# Fitting a helical minibinder to phosphoenolpyruvate–glycerone phosphotransferase

The starting design is an 80-residue minibinder that rests its first and third helices against a mostly helical surface of its target, phosphoenolpyruvate–glycerone phosphotransferase from Bacillota. All structures and binding outcomes here are computer predictions, not laboratory measurements.

Target sequence: MVGIVIVSHSAKVAEGIKEMAMQMSRPEQKIIAAGGMEDGGIGTDAMKIQAAIEAADDGSGVLVLVDLGSAVLSTDVALELVDEELKERVKVADTPILEGAISAAVEASLGSPLDTVVATAEGARKLQKL

Starting binder: STRAERDAAAVEAVQDRMLDAAKDVREAANAGASDGVKDRLLQNYQDAVADFMRSDNPFVRGFADLFGGYVPVFKAILSQ

Folding the sequences together gives this model.
Amino acid sequence: MVGIVIVSHSAKVAEGIKEMAMQMSRPEQKIIAAGGMEDGGIGTDAMKIQAAIEAADDGSGVLVLVDLGSAVLSTDVALELVDEELKERVKVADTPILEGAISAAVEASLGSPLDTVVATAEGARKLQKL
Amino acid sequence: STRAERDAAAVEAVQDRMLDAAKDVREAANAGASDGVKDRLLQNYQDAVADFMRSDNPFVRGFADLFGGYVPVFKAILSQ
């Protein structure tokens, strides 16, 4: 089952998005919040992201969702820290973090492979609410 | 059982029913099923949402509302 890692500058934002995504997921779905700095401040932490990616993977791969700014850069650093085999099973979705996380969580809970989970997550860029 | 345990069980039933219906829609898309089959399975998903929205349990209605918000995602998937 594809694992999901939520990276935000705010730990509270990452936990809130995790909570929303879990409400639409099966119990065994791995969704891990990796937001904020180790000291609780606003920012991102590559070691925290690395640990989340490693914890989220069961061999099926990991999708990472990011907010703005250095979240992408911290995720890139984290990917250089994981095993090369694991790195090849990690994708970062280019999508709004909330809608993308919800879309990804539903798709992953259905047992879809990583590339399908990524495609569904990135489809959230096109969702209209008006 | 306690009220909290009953509410948790009710929410789990919503999740299980809705994710089972969602899997049917995804599998129909993957198989290239006919428009009639895809439309019927999406309608089954939406009917399940509507059924749960009639519950007198506010947690059931809240979870059903979230799953109803996923309908546009399925419409996009099925239109491919």

On binder helix 1, Gln15 hydrogen-bonds to the backbone of target Gln23, Leu19 lies along target Met24, Ser25 and Arg26, and Ala22 meets target Leu110. Salt bridges join binder Asp20 to target Arg26, and the binder's own Arg26 to target Glu107. On helix 3, Leu66, Phe67 and Tyr70 gather around target Met24, while Phe63 meets target Gln23 and Val73 reaches target Leu127.

Each step makes replacements in the current lead, the best binder so far, and is judged against it.

## 1. What does Leu19→Phe + Asp20→Glu + Phe67→Tyr do?

Computed binding is about unchanged, so the starting design remains the current lead. Phe19 keeps leucine's neighbours and adds target Ser109, and Tyr67 hydrogen-bonds to the backbone of target Gln23. Glu20, though still acidic, loses the salt bridge to target Arg26. The gains and the loss may cancel.

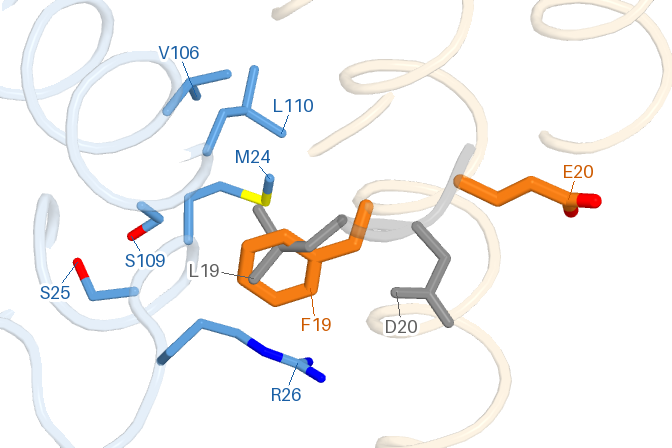
Leu19→Phe + Asp20→Glu, with old side chains in gray, new ones in orange, and target residues including Met24, Arg26 and Ser109 in blue. In every panel, a dashed line is a polar contact in that particular model; the text goes by what most predictions agree on, which may be fewer bonds.

## 2. How does Lys23→Phe + Ile77→Arg fare?

Computed binding goes down sharply, and the variant cannot be placed reliably. Binder Lys23 only grazes target Leu110, as Ile77 does target Glu107 and Thr120, so the old contacts do not explain so large a drop.

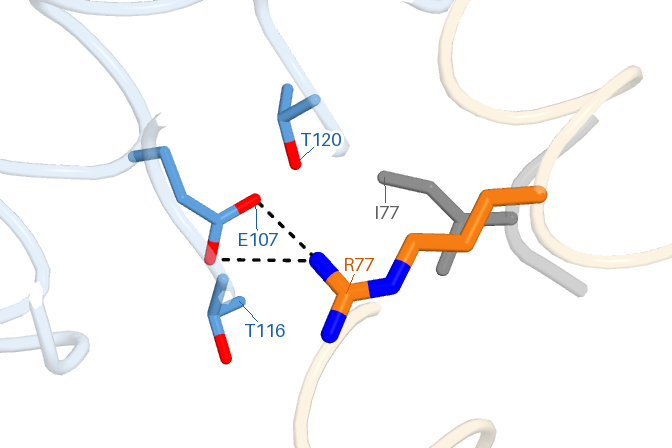
Ile77→Arg beside target Glu107, Thr116 and Thr120.

## 3. What follows from Lys23→Leu + Tyr70→Ser + Val73→Tyr?

This set is expected to reduce affinity, and its pose is uncertain. Serine is too small to cover target Met24, Ser103 and Val106 as Tyr70 does, while a tyrosine at 73 may crowd target Leu127. Either could contribute.

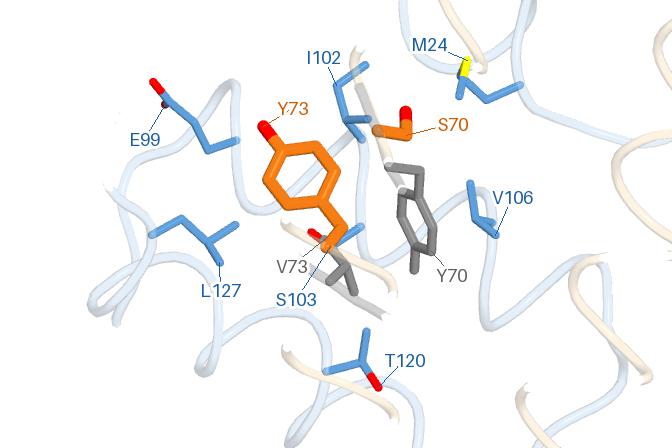
Tyr70→Ser + Val73→Tyr with target Met24, Ser103, Val106 and Leu127.

## 4. What happens with Arg26→His + Ile77→Asn + Gln80→Ser?

Computed binding goes up, making this the current lead. Binder His26 gives up target Glu107 and Leu110 to lean on Val106, Asn77 settles against target Thr120, and Ser80 stays free. The binder shifts, moving Ala22 onto target Met24 and Val106 and taking Leu66 off that methionine. The new seating may outweigh the lost salt bridge, but no single replacement can take the credit.

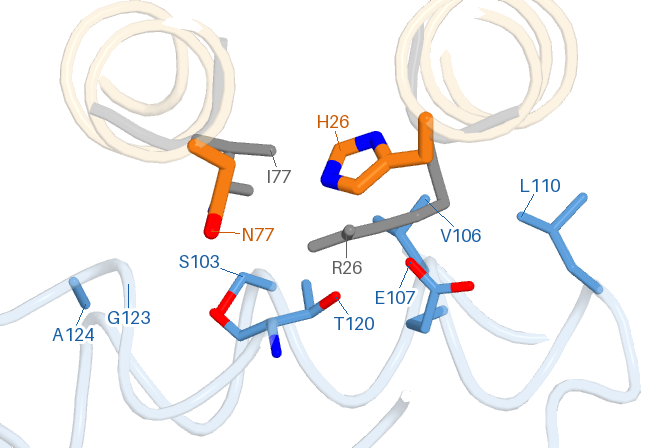
Arg26→His + Ile77→Asn near target Val106, Glu107 and Thr120, with the earlier binder overlaid on the variant's pose.

## 5. Where does Phe63→Thr + Ala76→Leu take the design?

Computed binding goes down steeply, with no dependable pose. Threonine removes the ring lying against target Gln23. In the current lead, Ala76 sits close to target Lys126 and Leu127, its backbone hydrogen-bonded to the lysine, so leucine may lack room in this seating.

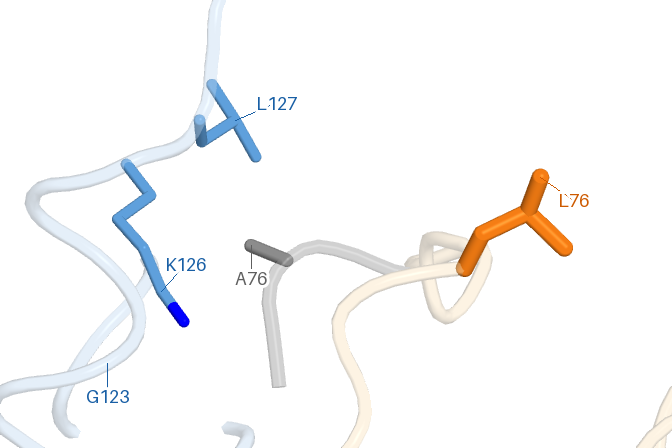
Ala76→Leu overlaid on the earlier pose, near target Gly123, Lys126 and Leu127.

## 6. What comes of His26→Arg + Phe63→Thr + Val73→Met?

These replacements are expected to enhance affinity and are carried forward. As the pose shifts again, binder Arg26 regains target Leu110 and the salt bridge to Glu107. Thr63 hydrogen-bonds to target Gln23, a natural partner for a hydroxyl, and Met73 keeps valine's contacts with target Glu99 and Leu127. Threonine at 63 is therefore acceptable in this company, despite step 5.

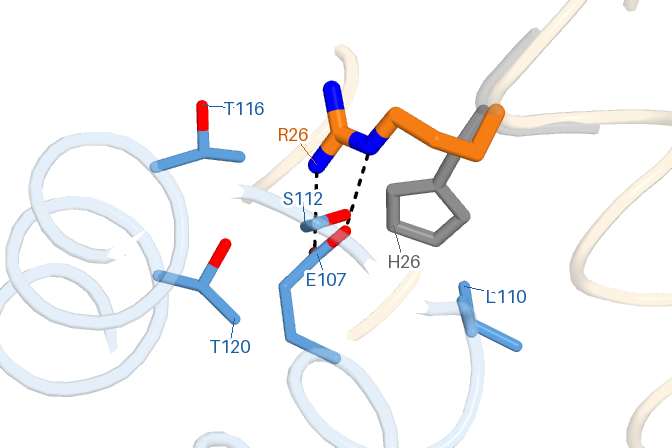
His26→Arg near target Glu107, Leu110 and Thr120, with the earlier binder overlaid on the variant's pose.

## 7. What is the effect of Ala22→Ser + Tyr70→Leu + Pro72→Ala?

Computed binding goes down. Leu70 still reaches target Met24, Ile102 and Val106 but misses Ser103, and binder Asn77 leaves target Thr120. Ser22 puts a polar group against nonpolar target Leu110, while position 72 stays peripheral. A poorer fit to the hydrophobic surface is a plausible cause.

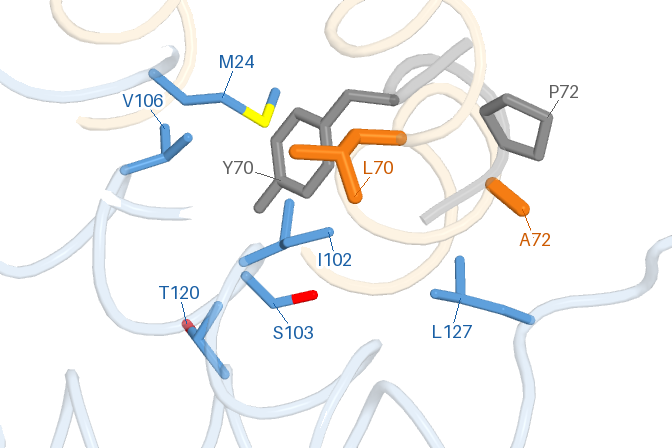
Tyr70→Leu + Pro72→Ala with target Met24, Ile102, Ser103, Val106 and Leu127.

## 8. How does Arg26→Gly + Phe67→Leu + Tyr70→Met compare?

It is expected to reduce affinity greatly, and no trustworthy complex emerges. Glycine cannot pair with target Glu107 and tends to loosen helices. The other replacements remove aromatic rings from around target Met24, so both binding helices probably suffer.

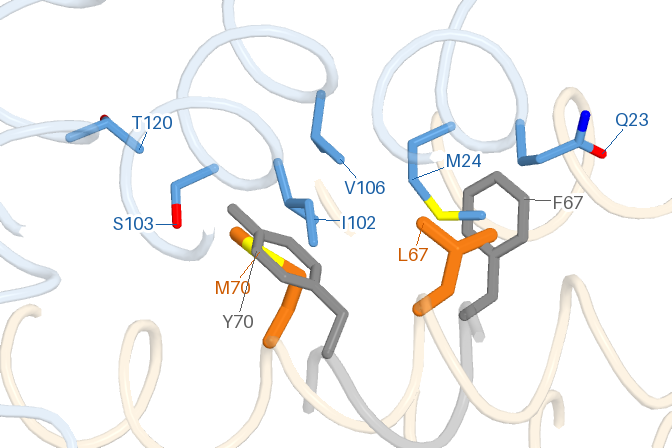
Phe67→Leu + Tyr70→Met around target Gln23, Met24, Ile102 and Val106.

## 9. What does Ala76→Leu + Ser80→Gln change?

Computed binding goes down sharply, and the binder adopts a different pose. Neither position holds a lasting contact with the target before or after, so local contacts leave this result unexplained.

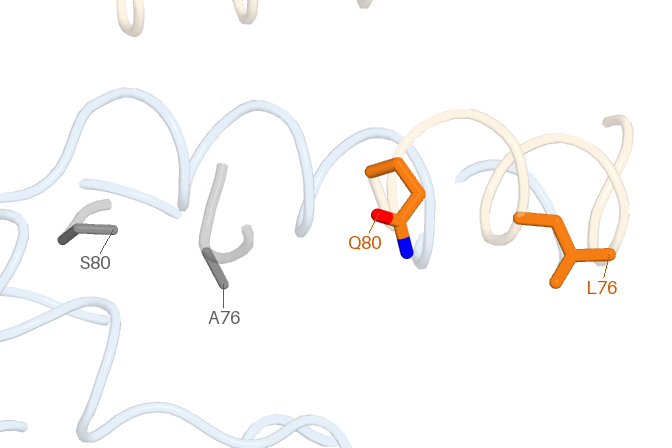
Ala76→Leu + Ser80→Gln, with the earlier binder overlaid on the variant's pose and no target residue near enough to draw.

## 10. What about Leu41→Lys + Ala76→Leu?

The pair is expected to reduce affinity by a wide margin, and its placement is unresolved. Neither original residue steadily engages the target. Leu41 is on binder helix 2, where a charge might disturb the fold, but its effect cannot be separated from that of Leu76.

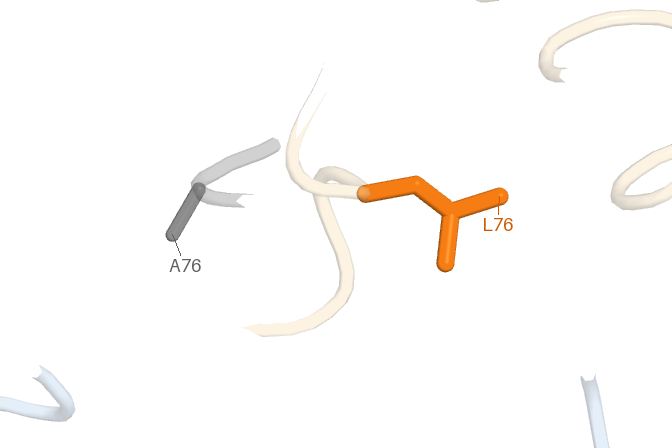
Ala76→Leu overlaid on the earlier pose, with no target residue within drawing range.

## 11. How does Glu12→Arg + Asp16→His + Asn77→Tyr turn out?

Computed binding goes down. Arg12 loses glutamate's contact with target Pro27, and His16 gives up a salt bridge to target Arg26. Tyr77 leaves target Thr120 and only brushes Glu107. Removing acids near the target's arginine-bearing loop plausibly worsens the charge match.

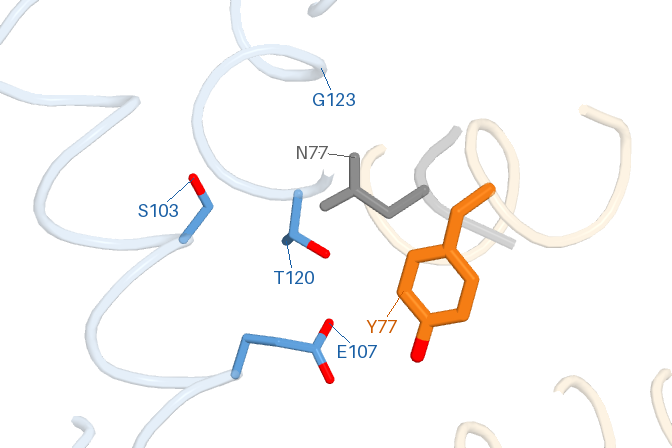
Asn77→Tyr among target Ser103, Glu107, Thr120 and Gly123.

## 12. What results from Glu12→Phe + Gln15→Ser + Asp16→Pro?

Computed binding goes down a long way, leaving the pose in doubt. The original residues engage target Pro27, Gln23 and Arg26, respectively. Serine may be too short to make glutamine's hydrogen bond, and proline removes the acid while possibly kinking helix 1.

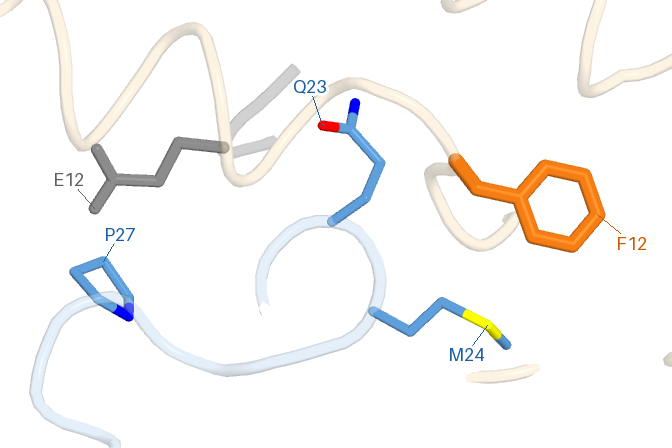
Glu12→Phe overlaid on the earlier pose, beside target Gln23, Met24 and Pro27.

## 13. How does the design respond to Leu19→Phe + Phe67→Leu + Asn77→Ser?

The combination is expected to reduce affinity severely, and it finds no reliable seating. Leu19 nestles between target Ser25, Arg26, Val106, Ser109 and Leu110. A ring might crowd that space, although Phe19 is tolerated in the setting of step 1. The smaller side chains at 67 and 77 may also cover less of target Met24 and Thr120.

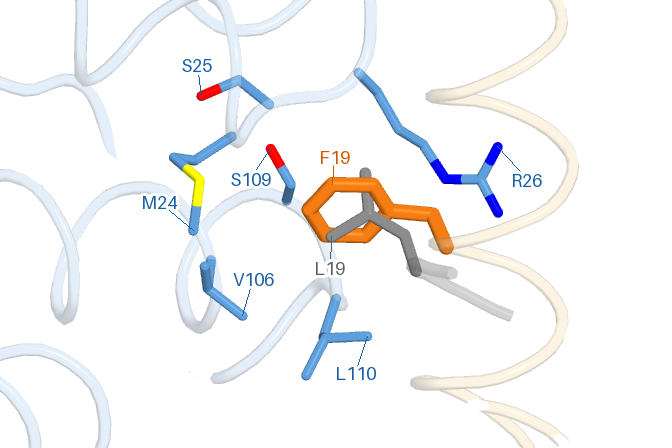
Leu19→Phe amid target Met24, Ser25, Arg26, Val106, Ser109 and Leu110.

## 14. What does Arg26→Lys + Tyr70→Lys bring?

Computed binding goes down heavily, and the arrangement is uncertain. Lys26 preserves the positive charge that suits target Glu107. Lys70, however, puts a charge where tyrosine covers nonpolar target Met24, Ile102 and Val106, making it the likelier cause, though this step does not isolate it.

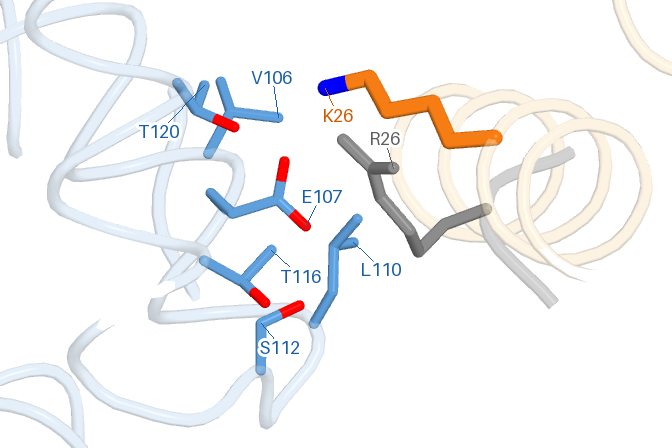
Arg26→Lys overlaid on the earlier pose, near target Glu107, Leu110 and Thr120.

## 15. How does Ala76→Leu + Asn77→Ile fare?

Computed binding goes up, and this variant becomes the current lead. Leu76 now lies against target Lys126 and Leu127, whose hydrocarbon portions suit it. Ile77 only skims target Glu107 and Thr120, but binder Met73 trades target Glu99 for Ser103 and Thr120. The earlier Leu76 variants all have Asn77, so leucine's value may depend on its neighbour, though each also carries another replacement.

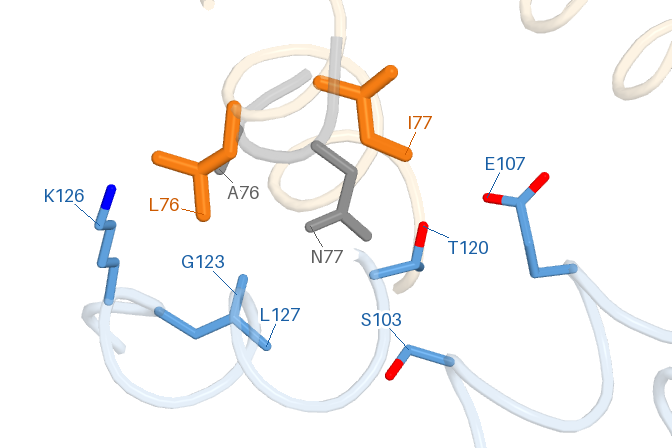
Ala76→Leu + Asn77→Ile with target Glu107, Thr120, Lys126 and Leu127.

## 16. What happens with Val11→Asn + Arg26→His + Tyr70→Ile?

This set is expected to reduce affinity greatly, with no convincing pose. Val11 is marginal, but binder Arg26 now hydrogen-bonds to target Thr120 besides pairing with Glu107, a reach histidine probably lacks. Since His26 is part of the gain in step 4, the different setting, or the loss of Tyr70's ring from the patch around target Met24, may matter more than histidine itself.

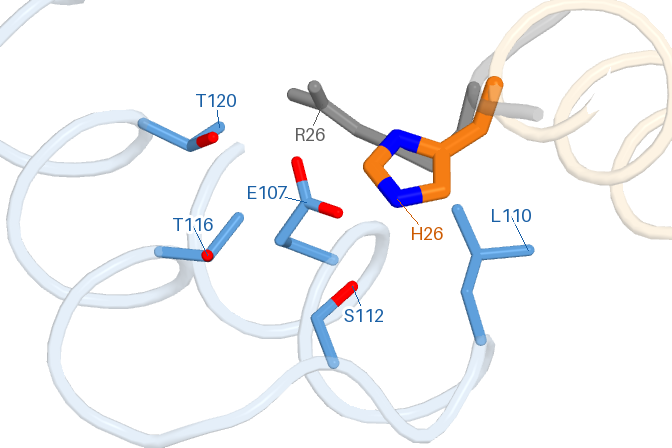
Arg26→His near target Glu107, Leu110 and Thr120.

## 17. What follows from Gln15→Asn + Arg26→Asn + Met73→Gln?

Computed binding goes down sharply. Asn15 hydrogen-bonds to the target backbone at Gln23 and Ser25, but Asn26 keeps only target Leu110, losing the polar links to Glu107 and Thr120. Gln73 merely brushes the surface that methionine covers, and Leu19 slips off target Met24. These losses seem to outweigh the added hydrogen bond.

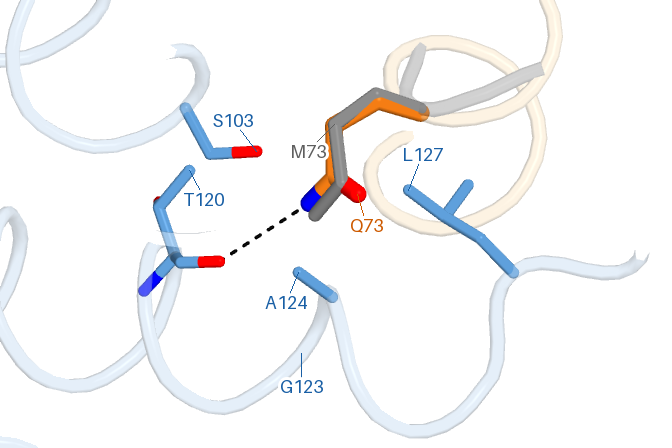
Met73→Gln facing target Ser103, Thr120, Gly123, Ala124 and Leu127.

## Which design comes out best?

The design from step 15 does, with computed binding far above the start and a confidently predicted interface. It carries Phe63→Thr + Val73→Met + Ala76→Leu + Gln80→Ser, with binder Arg26 and Ile77 back as they began.

Final binder: STRAERDAAAVEAVQDRMLDAAKDVREAANAGASDGVKDRLLQNYQDAVADFMRSDNPFVRGTADLFGGYVPMFKLILSS

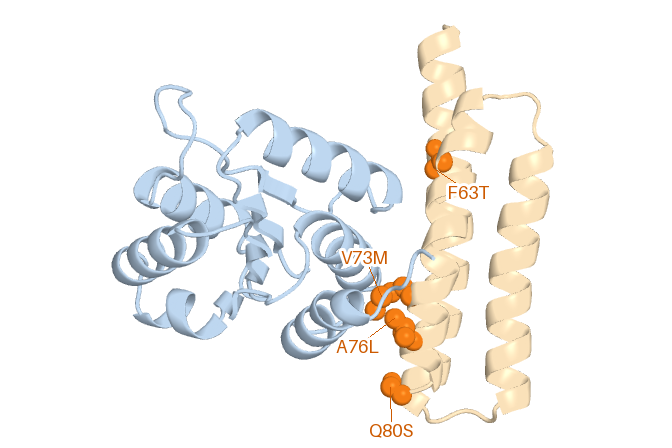
The final complex, with the target pale blue, the binder pale orange and side chains that differ from the start as orange spheres.

## What does this target want from a binder?

The predictions favor hydrophobic cover for target Met24, supplied by binder Leu19, Leu66, Phe67 and Tyr70, with the tyrosine extending over target Ile102, Ser103 and Val106. Further along helix 3, they favor flexible, nonpolar Met73 against target Thr120, Gly123 and Leu127, and Leu76, accompanied by Ile77, against target Lys126 and Leu127. Small Ala22 fits beside target Leu110.

Around this centre, the favored design matches polar partners: an arginine at binder position 26 for target Glu107 and Thr120, an aspartate at 20 for target Arg26, and hydrogen-bonding side chains at 15 and 63 for target Gln23.

The predictions disfavor variants that lose the ring at 70, strip the acids at 12 and 16, or put glycine or proline into helix 1. These replacements all come in groups, so each preference is an inference, and positions 26, 63 and 76 show that the same side chain can accompany a computed gain in one setting and a loss in another.